A binder for this site on a DUF4156 domain-containing protein had to reconcile two kinds of chemistry. The surface, built from a helix, a strand and the C-terminal tail, mixed greasy isoleucine and methionine side chains with lysines and arginines, so covering the nonpolar parts meant accommodating charges next door. All structures and binding effects described here were computed, not observed.

Target sequence: MRNLILLVCCAWALSACGTKVGAPLEIRPNVYNVDIERTQALLNGAQMDAKRDAIKIANDFCAQKGKRANILTMETQPTPDGATASITFECAERQDGV

Starting minibinder, 94 residues: SKEEKIEIIRKFIREIWDEYTESKKKGDKKILLKFLIEQRKKYEEKGEKEIAELIKEFIELIKDDLDDLTFDEFASLLQAFQIDLLDYLDKLPN

Computed backbone of the complex, before any changes:
Amino acid sequence: MRNLILLVCCAWALSACGTKVGAPLEIRPNVYNVDIERTQALLNGAQMDAKRDAIKIANDFCAQKGKRANILTMETQPTPDGATASITFECAERQDGV
Amino acid sequence: SKEEKIEIIRKFIREIWDEYTESKKKGDKKILLKFLIEQRKKYEEKGEKEIAELIKEFIELIKDDLDDLTFDEFASLLQAFQIDLLDYLDKLPN
């Protein structure tokens, strides 16, 4: 059952422009890490695209809790086939003016 | 000096969040984008090429997808940019 769910998730990531997303890992209370691997034919801008993907995924995760992603760290790396991104974030309440 | 760049970056970060707040109140993300474009030119003219390059990279990140970003996503991207600015400060020689 768990392996079938992971295979479906990988297939969806490949169908959505070759992005592989690791499940969010809670590394401290309310602090999560997500690793992204993006594959694309046009390598120019791949690190920017990976950063944007990571931000959207973090916010989708926090939106399930009615919250917004507060980004704590962000790293990207180029790869031969695209880029990776690793983010650490927390889910935070929206503030007036933020 | 490192102390001067710290004050420059702290002031810039405050200005960015002020402009984000104005953009959110008016529902117009182009307000912050125009501010960033002007700031890149200002820092380049002052000889702050590394800061100007960081601003340029962020503009490239958001300009083509501005309509597709929510304000929550935009705020998170700004936080990532703030991290980039602070990382620049940390890498400066003491």
């Amino acid at each position: 059952m768990r392996n079938l769910i992971l295979l479906v998730c990988c297939a969806w990531a490949l169908s959505a422009c070759g992005t592989k997303v690791g499940a969010p890992l809670e590394i401290r209370p309310n602090v999560y890490n997500v690793d992204i691997e993006r594959t694309q034919a046009l390598l120019n801008g791949a690190q920017m695209d990976a950063k944007r993907d990571a931000i959207k995924i973090a916010n989708d995760f926090c939106a399930q809790k009615g919250k917004r992603a507060n980004i704590l760290t962000m790293e990207t790396q180029p790869t031969p086939d695209g880029a990776t991104a690793s983010i650490t974030f927390e889910c935070a309440e929206r503030q007036d003016g933020v | 000096s490192k102390e001067e760049k710290i004050e420059i970056i702290r002031k810039f970060i405050r200005e960015i969040w002020d402009e984000y707040t104005e953009s959110k109140k008016k529902g117009d993300k182009k307000i912050l984008l125009k501010f960033l474009i002007e700031q890149r030119k200002k820092y380049e003219e002052k000889g702050e090429k590394e800061i100007a390059e960081l601003i340029k990279e962020f503009i490239e990140l958001i300009k083509d997808d501005l309509d597709d970003l929510t304000f929550d996503e935009f705020a998170s991207l700004l936080q990532a940019f703030q991290i980039d600015l602070l990382d620049y400060l940390d890498k400066l020689p003491n």

In the starting model, the binder's fourth helix lay across target Ile55 and Ile71, its third helix met target Met48 and Arg52, and its first reached the tail.

## Asp65Glu and Leu77Tyr

The first candidate combined Asp65Glu and Leu77Tyr, and predicted binding was stronger. Binder Leu77 had touched target Ile55; tyrosine kept that contact and reached Arg52, plausibly because a broad ring suits an arginine's flat surface. Binder Glu65 still leaned on Arg52 but lacked the aspartate's salt bridge, and binder Glu73 lost its bridge to target Lys56. With both mutations, this became the parent sequence.

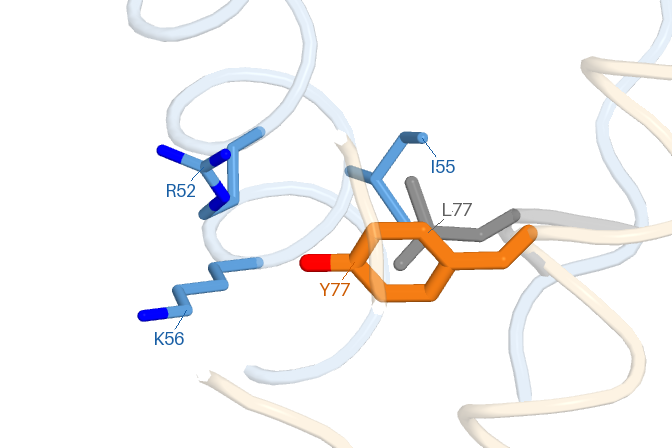
Leu77Tyr beside target Arg52, Ile55 and Lys56, with the old side chain gray, the new one orange and target residues blue. These views use one predicted model apiece and draw its polar contacts as dashes; a bond that most other predictions lack is treated as absent in the text.

## Leu61Ile and Glu73Asp

Leu61Ile with Glu73Asp weakened predicted binding, and the pair was dropped. Binder Ile61 met target Met48, Lys51 and Arg52 just as leucine had. Binder Asp73 stayed against target Asn59 and was no longer close to the like charge of target Asp60. These contacts did not explain the loss.

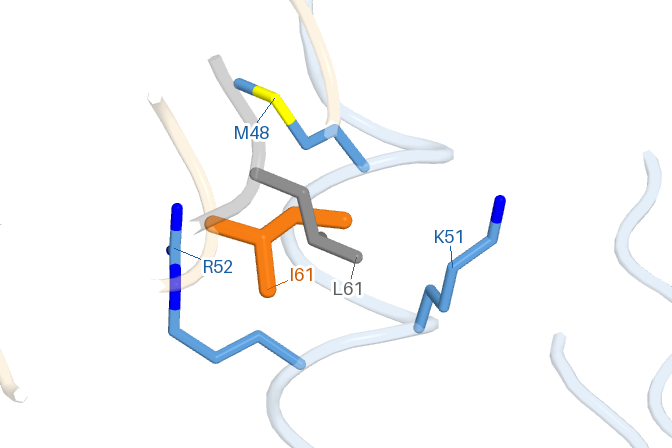
Leu61Ile with target Met48, Lys51 and Arg52.

## Ala80Val and Asp87Asn

With Ala80Val and Asp87Asn, predicted binding was much stronger. Binder Ala80, on the fourth helix, had only grazed target Ile55, Ile71 and Met74. Valine settled against all of them and against Lys51, apparently filling a nonpolar hollow. Binder residue 87 made no lasting contact in either form, so valine was the likelier cause, although it was not tested alone. Both entered the parent sequence.

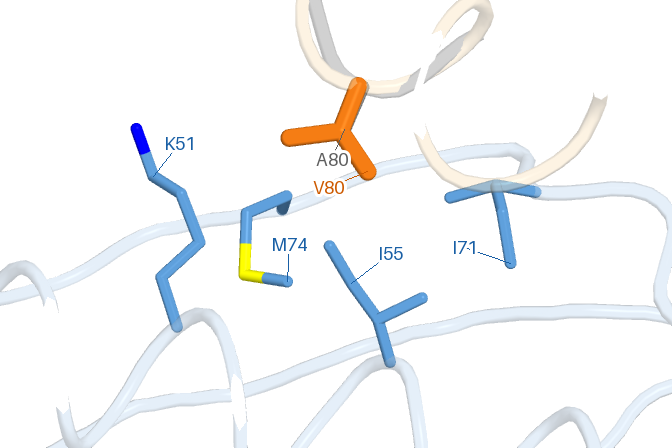
Ala80Val among target Lys51, Ile55, Ile71 and Met74.

## Glu57Asp and Glu73Gln

Predicted binding was essentially unchanged by Glu57Asp and Glu73Gln. Binder Asp57 rested on target Met48, which glutamate had merely brushed. Binder Gln73 kept the contact with target Asn59 while removing a negative charge near target Asp60, suggesting that this repulsion had cost little. The parent sequence stood.

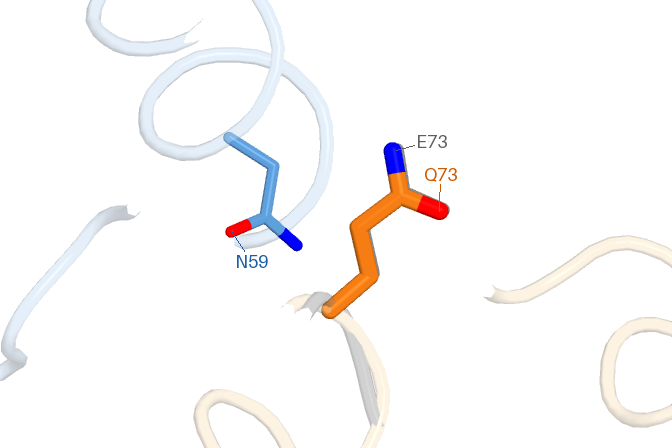
Glu73Gln next to target Asn59.

## Leu61His and Tyr77Val

The candidate carrying Leu61His and Tyr77Val had far weaker predicted binding and was discarded. It could not be placed reliably on the target. In the parent sequence, binder Leu61 and Tyr77 both lay against target Arg52; a more polar ring at one position and a short side chain at the other may have undone that packing.

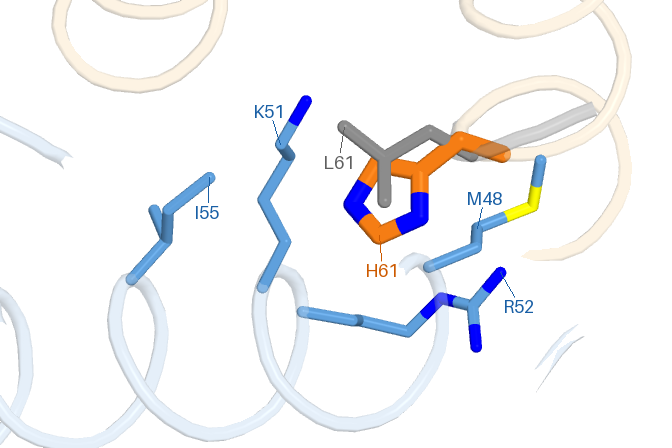
Leu61His laid onto the parent sequence's pose, with target Met48, Lys51, Arg52 and Ile55.

## Trp17Ser and Ser76Ala

Trp17Ser and Ser76Ala together strengthened predicted binding, and both were carried forward. Binder Ser76 had hydrogen-bonded to target Asn59 and the Ala69 backbone; alanine gave up those bonds but stayed against Ile71. A buried hydroxyl pays to shed water, so its bonds may have earned little. On the first helix, Trp17 had by now no steady target contact, and serine only skimmed target Val98. Binder Tyr20, however, gained contact with target Gly97 and Val98, and binder Asp72 with Arg94. Either mutation could have been responsible.

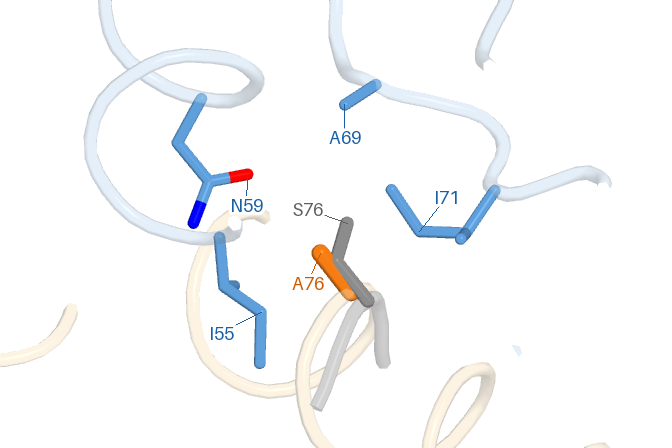
Ser76Ala with target Ile55, Asn59, Ala69 and Ile71.

## Tyr20Phe and Glu65Asp

Tyr20Phe with Glu65Asp left predicted binding about level, and neither was kept. Binder Phe20 covered target Gly97 and Val98 as tyrosine had, so the hydroxyl seemed dispensable. Binder Glu65 by then formed a salt bridge with target Lys56, which aspartate preserved, though both it and binder Tyr77 lost touch with target Arg52.

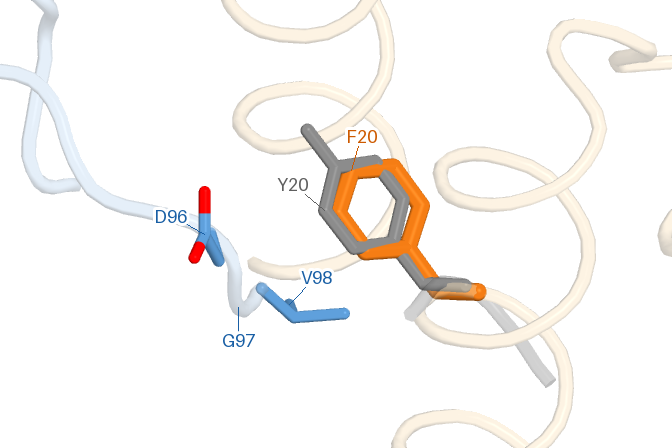
Tyr20Phe near target Asp96, Gly97 and Val98.

## Lys24Val and Leu32Val

After Lys24Val and Leu32Val, predicted binding was much the same, so the parent sequence remained. Binder Lys24 had hydrogen-bonded to the target's Gln95 backbone and rested on Asp96, whereas valine scarcely reached Asp96. Bonds to a flexible tail may be worth little. Binder residue 32, on the second helix, had no persistent target contact either way.

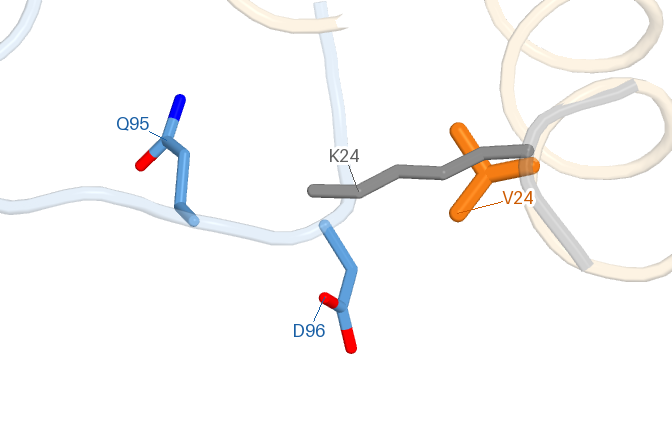
Lys24Val with target Gln95 and Asp96.

## Ile62Val and Glu65Asp

Pairing Ile62Val with Glu65Asp made no real difference to predicted binding, and the candidate was set aside. Binder residue 62 did not engage the target before or after. Binder Asp65 again kept the bridge to target Lys56 without lying against Arg52, implying that either acid would serve.

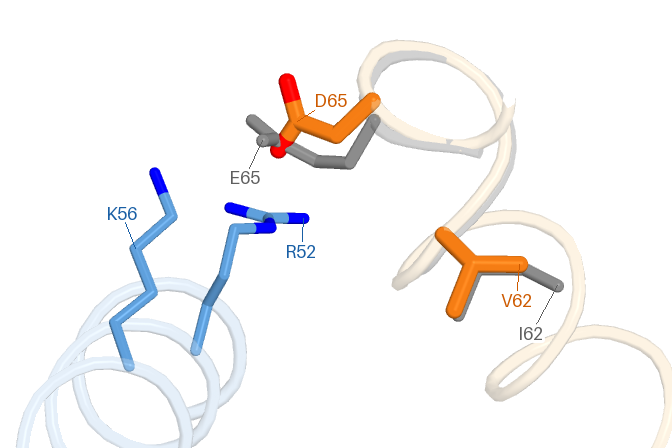
Glu65Asp and Ile62Val with target Arg52 and Lys56.

## Tyr20Asn and Glu65Lys

Predicted binding was far weaker with Tyr20Asn and Glu65Lys, which were rejected. No dependable bound arrangement emerged. Binder Lys65 would have replaced a salt bridge with a positive charge facing target Arg52 and Lys56, while Asn20 removed the ring covering the target's tail. Either could have mattered.

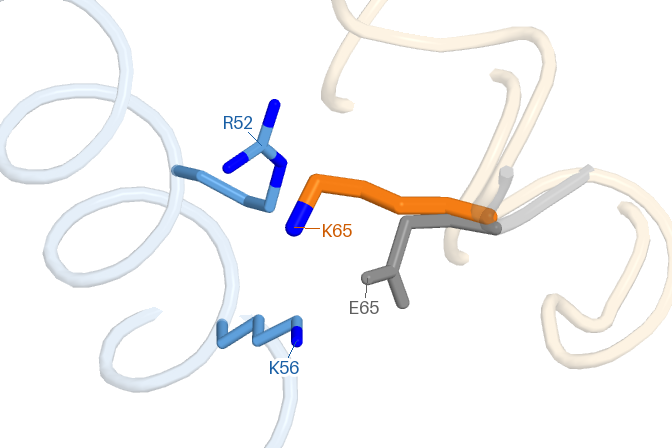
Glu65Lys laid onto the parent sequence's pose, with target Arg52 and Lys56.

## Asp72Asn and Ala76Tyr

Asp72Asn with Ala76Tyr gave much weaker predicted binding and was not retained. The model offered no trustworthy pose. Binder Ala76 had sat against target Ile71, where a tyrosine probably lacked room. Neutralizing binder Asp72 would also have removed its salt bridge to target Arg94.

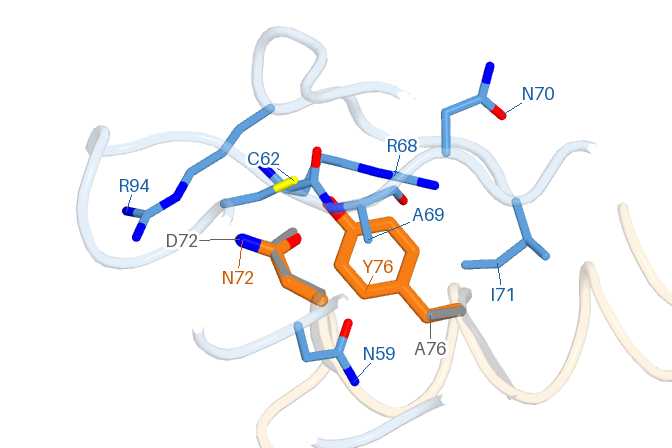
Ala76Tyr and Asp72Asn laid onto the parent sequence's pose, with target Asn59, Arg68, Ala69, Ile71 and Arg94 among the residues drawn.

## Tyr77Phe and Val80Ile

For Tyr77Phe and Val80Ile, predicted binding was weaker, leaving the parent sequence in place. Binder Phe77 retained the contacts with target Arg52 and Ile55. Binder Ile80 still met target Ile55, Ile71 and Met74 but not Lys51, and binder Glu73 lost a backbone hydrogen bond to target Asn59. The extra carbon may have overfilled the hollow, though the missing hydroxyl could also have contributed.

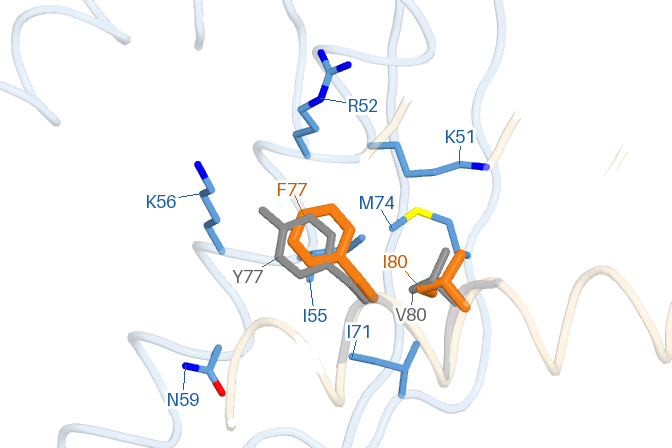
Val80Ile and Tyr77Phe with target residues including Lys51, Arg52, Ile55, Ile71 and Met74.

## Ser17Asp and Leu61Asn

Ser17Asp and Leu61Asn made predicted binding far weaker, and both were abandoned. Binder Asp17 gained a hydrogen bond to the target's Val98 backbone, and Asn61 added one to target Arg52. But asparagine, while still touching target Met48, lost leucine's packing against Lys51 and Arg52. The new polar bonds apparently could not replace nonpolar cover over those long side chains.

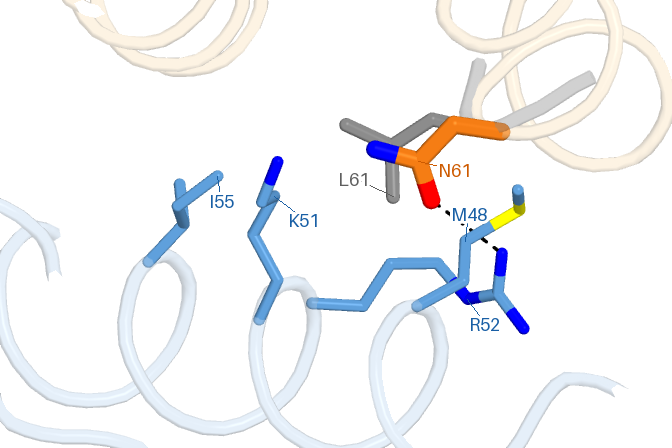
Leu61Asn with target Met48, Lys51, Arg52 and Ile55.

## Ala76Lys and Val80Ser

Much weaker predicted binding followed Ala76Lys and Val80Ser, so neither was adopted. The complex could not be modelled with confidence. Both binder positions had faced target Ile71; lysine would have brought bulk and charge there, and serine would have left the neighboring hollow underfilled and more polar.

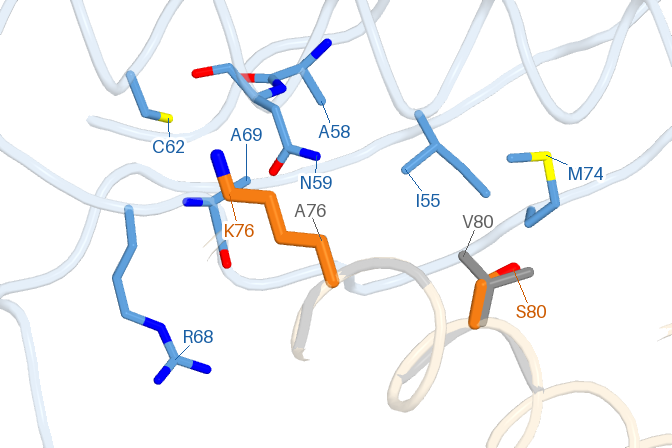
Val80Ser and Ala76Lys laid onto the parent sequence's pose, with target residues including Ile55, Asn59, Arg68, Ala69 and Met74.

## Glu60Asn and Ala76Arg

With Glu60Asn and Ala76Arg, predicted binding was far weaker, and the candidate was dropped. Binder Asn60 largely lost glutamate's contact with target Met48. Binder Arg76 reached beyond target Ile71 to Asn59 and hydrogen-bonded to the Ala69 and Val98 backbones, but brought its charge near target Arg68. The bridge from binder Glu65 to target Lys56 also disappeared. Crowding and repulsion probably outweighed the added contacts.

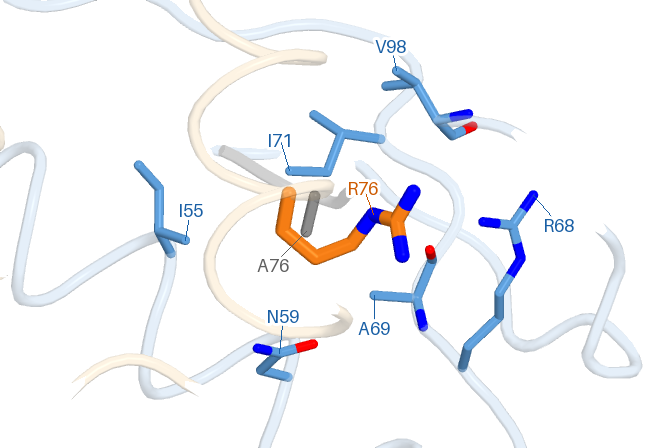
Ala76Arg with target Ile55, Asn59, Arg68, Ala69, Ile71 and Val98.

## Glu73Ile and Leu78Ala

Glu73Ile with Leu78Ala scarcely moved predicted binding, and the parent sequence stayed. Binder Ile73 still lay against target Asn59, shedding both the backbone hydrogen bond and the repulsion from target Asp60. Binder Ala78 nearly lost leucine's contact with target Val98. Both positions seemed tolerant, unless their effects cancelled.

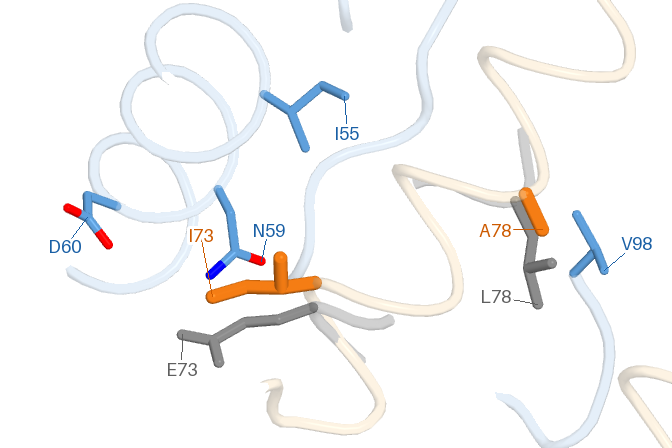
Glu73Ile and Leu78Ala with target Ile55, Asn59, Asp60 and Val98.

## Asp72Gln and Tyr77Trp

Predicted binding held roughly steady with Asp72Gln and Tyr77Trp, which were not carried forward. Binder Gln72 stayed against target Arg68 and Arg94, exchanging the salt bridge for a hydrogen bond to the target's Gln95 backbone. Binder Trp77 extended tyrosine's coverage of target Arg52 and Ile55 to Lys56. The bridge thus looked replaceable, and the larger ring tolerable.

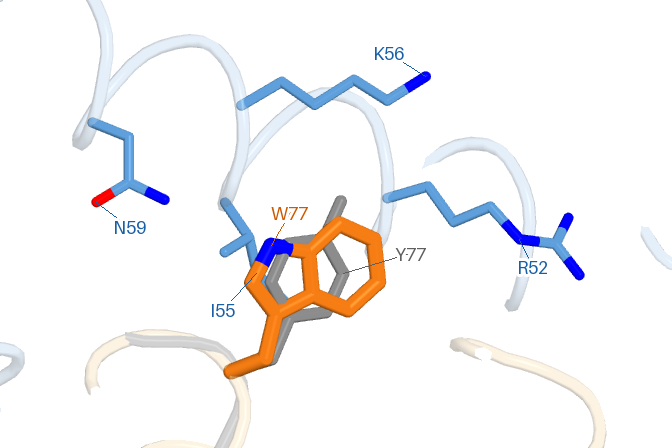
Tyr77Trp with target Arg52, Ile55, Lys56 and Asn59.

## The resulting design

The best design carried Trp17Ser, Asp65Glu, Ser76Ala, Leu77Tyr, Ala80Val and Asp87Asn. Its predicted binding was far stronger than the starting design's, with a confidently modelled interface.

Final sequence: SKEEKIEIIRKFIREISDEYTESKKKGDKKILLKFLIEQRKKYEEKGEKEIAELIKEFIELIKDELDDLTFDEFAAYLQVFQIDLLNYLDKLPN

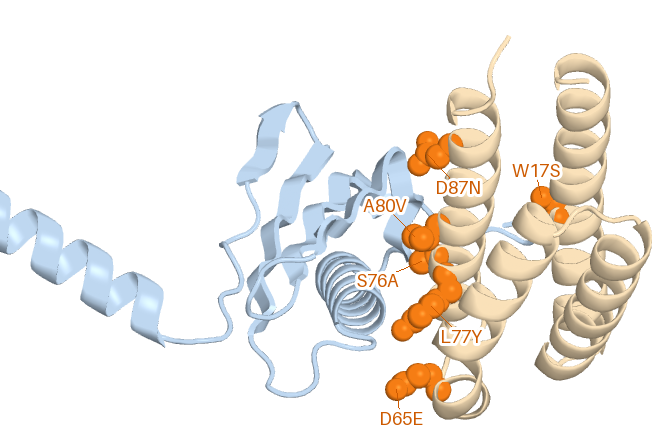
The final complex, with the target pale blue, the binder pale orange and side chains that differ from the start as orange spheres.

Although mutations always came in pairs, the predictions favored a closely fitted nonpolar center: valine at binder position 80 against target Ile55, Ile71 and Met74, alanine at 76, leucine at 61 over target Met48, Lys51 and Arg52, and tyrosine or tryptophan at 77. Around it, they favored an acid at binder 65 facing target Lys56 and an aromatic ring at 20 on the tail. Binder Gln79, hydrogen-bonded to the target strand, and Asp84, bridged to target Lys51, were never varied, while positions 24, 72, 73 and 78 accepted some change. The predictions argued against large side chains at binder 76, polar ones at 61 or 80, and positive charge at 65, beside this target's own basic residues.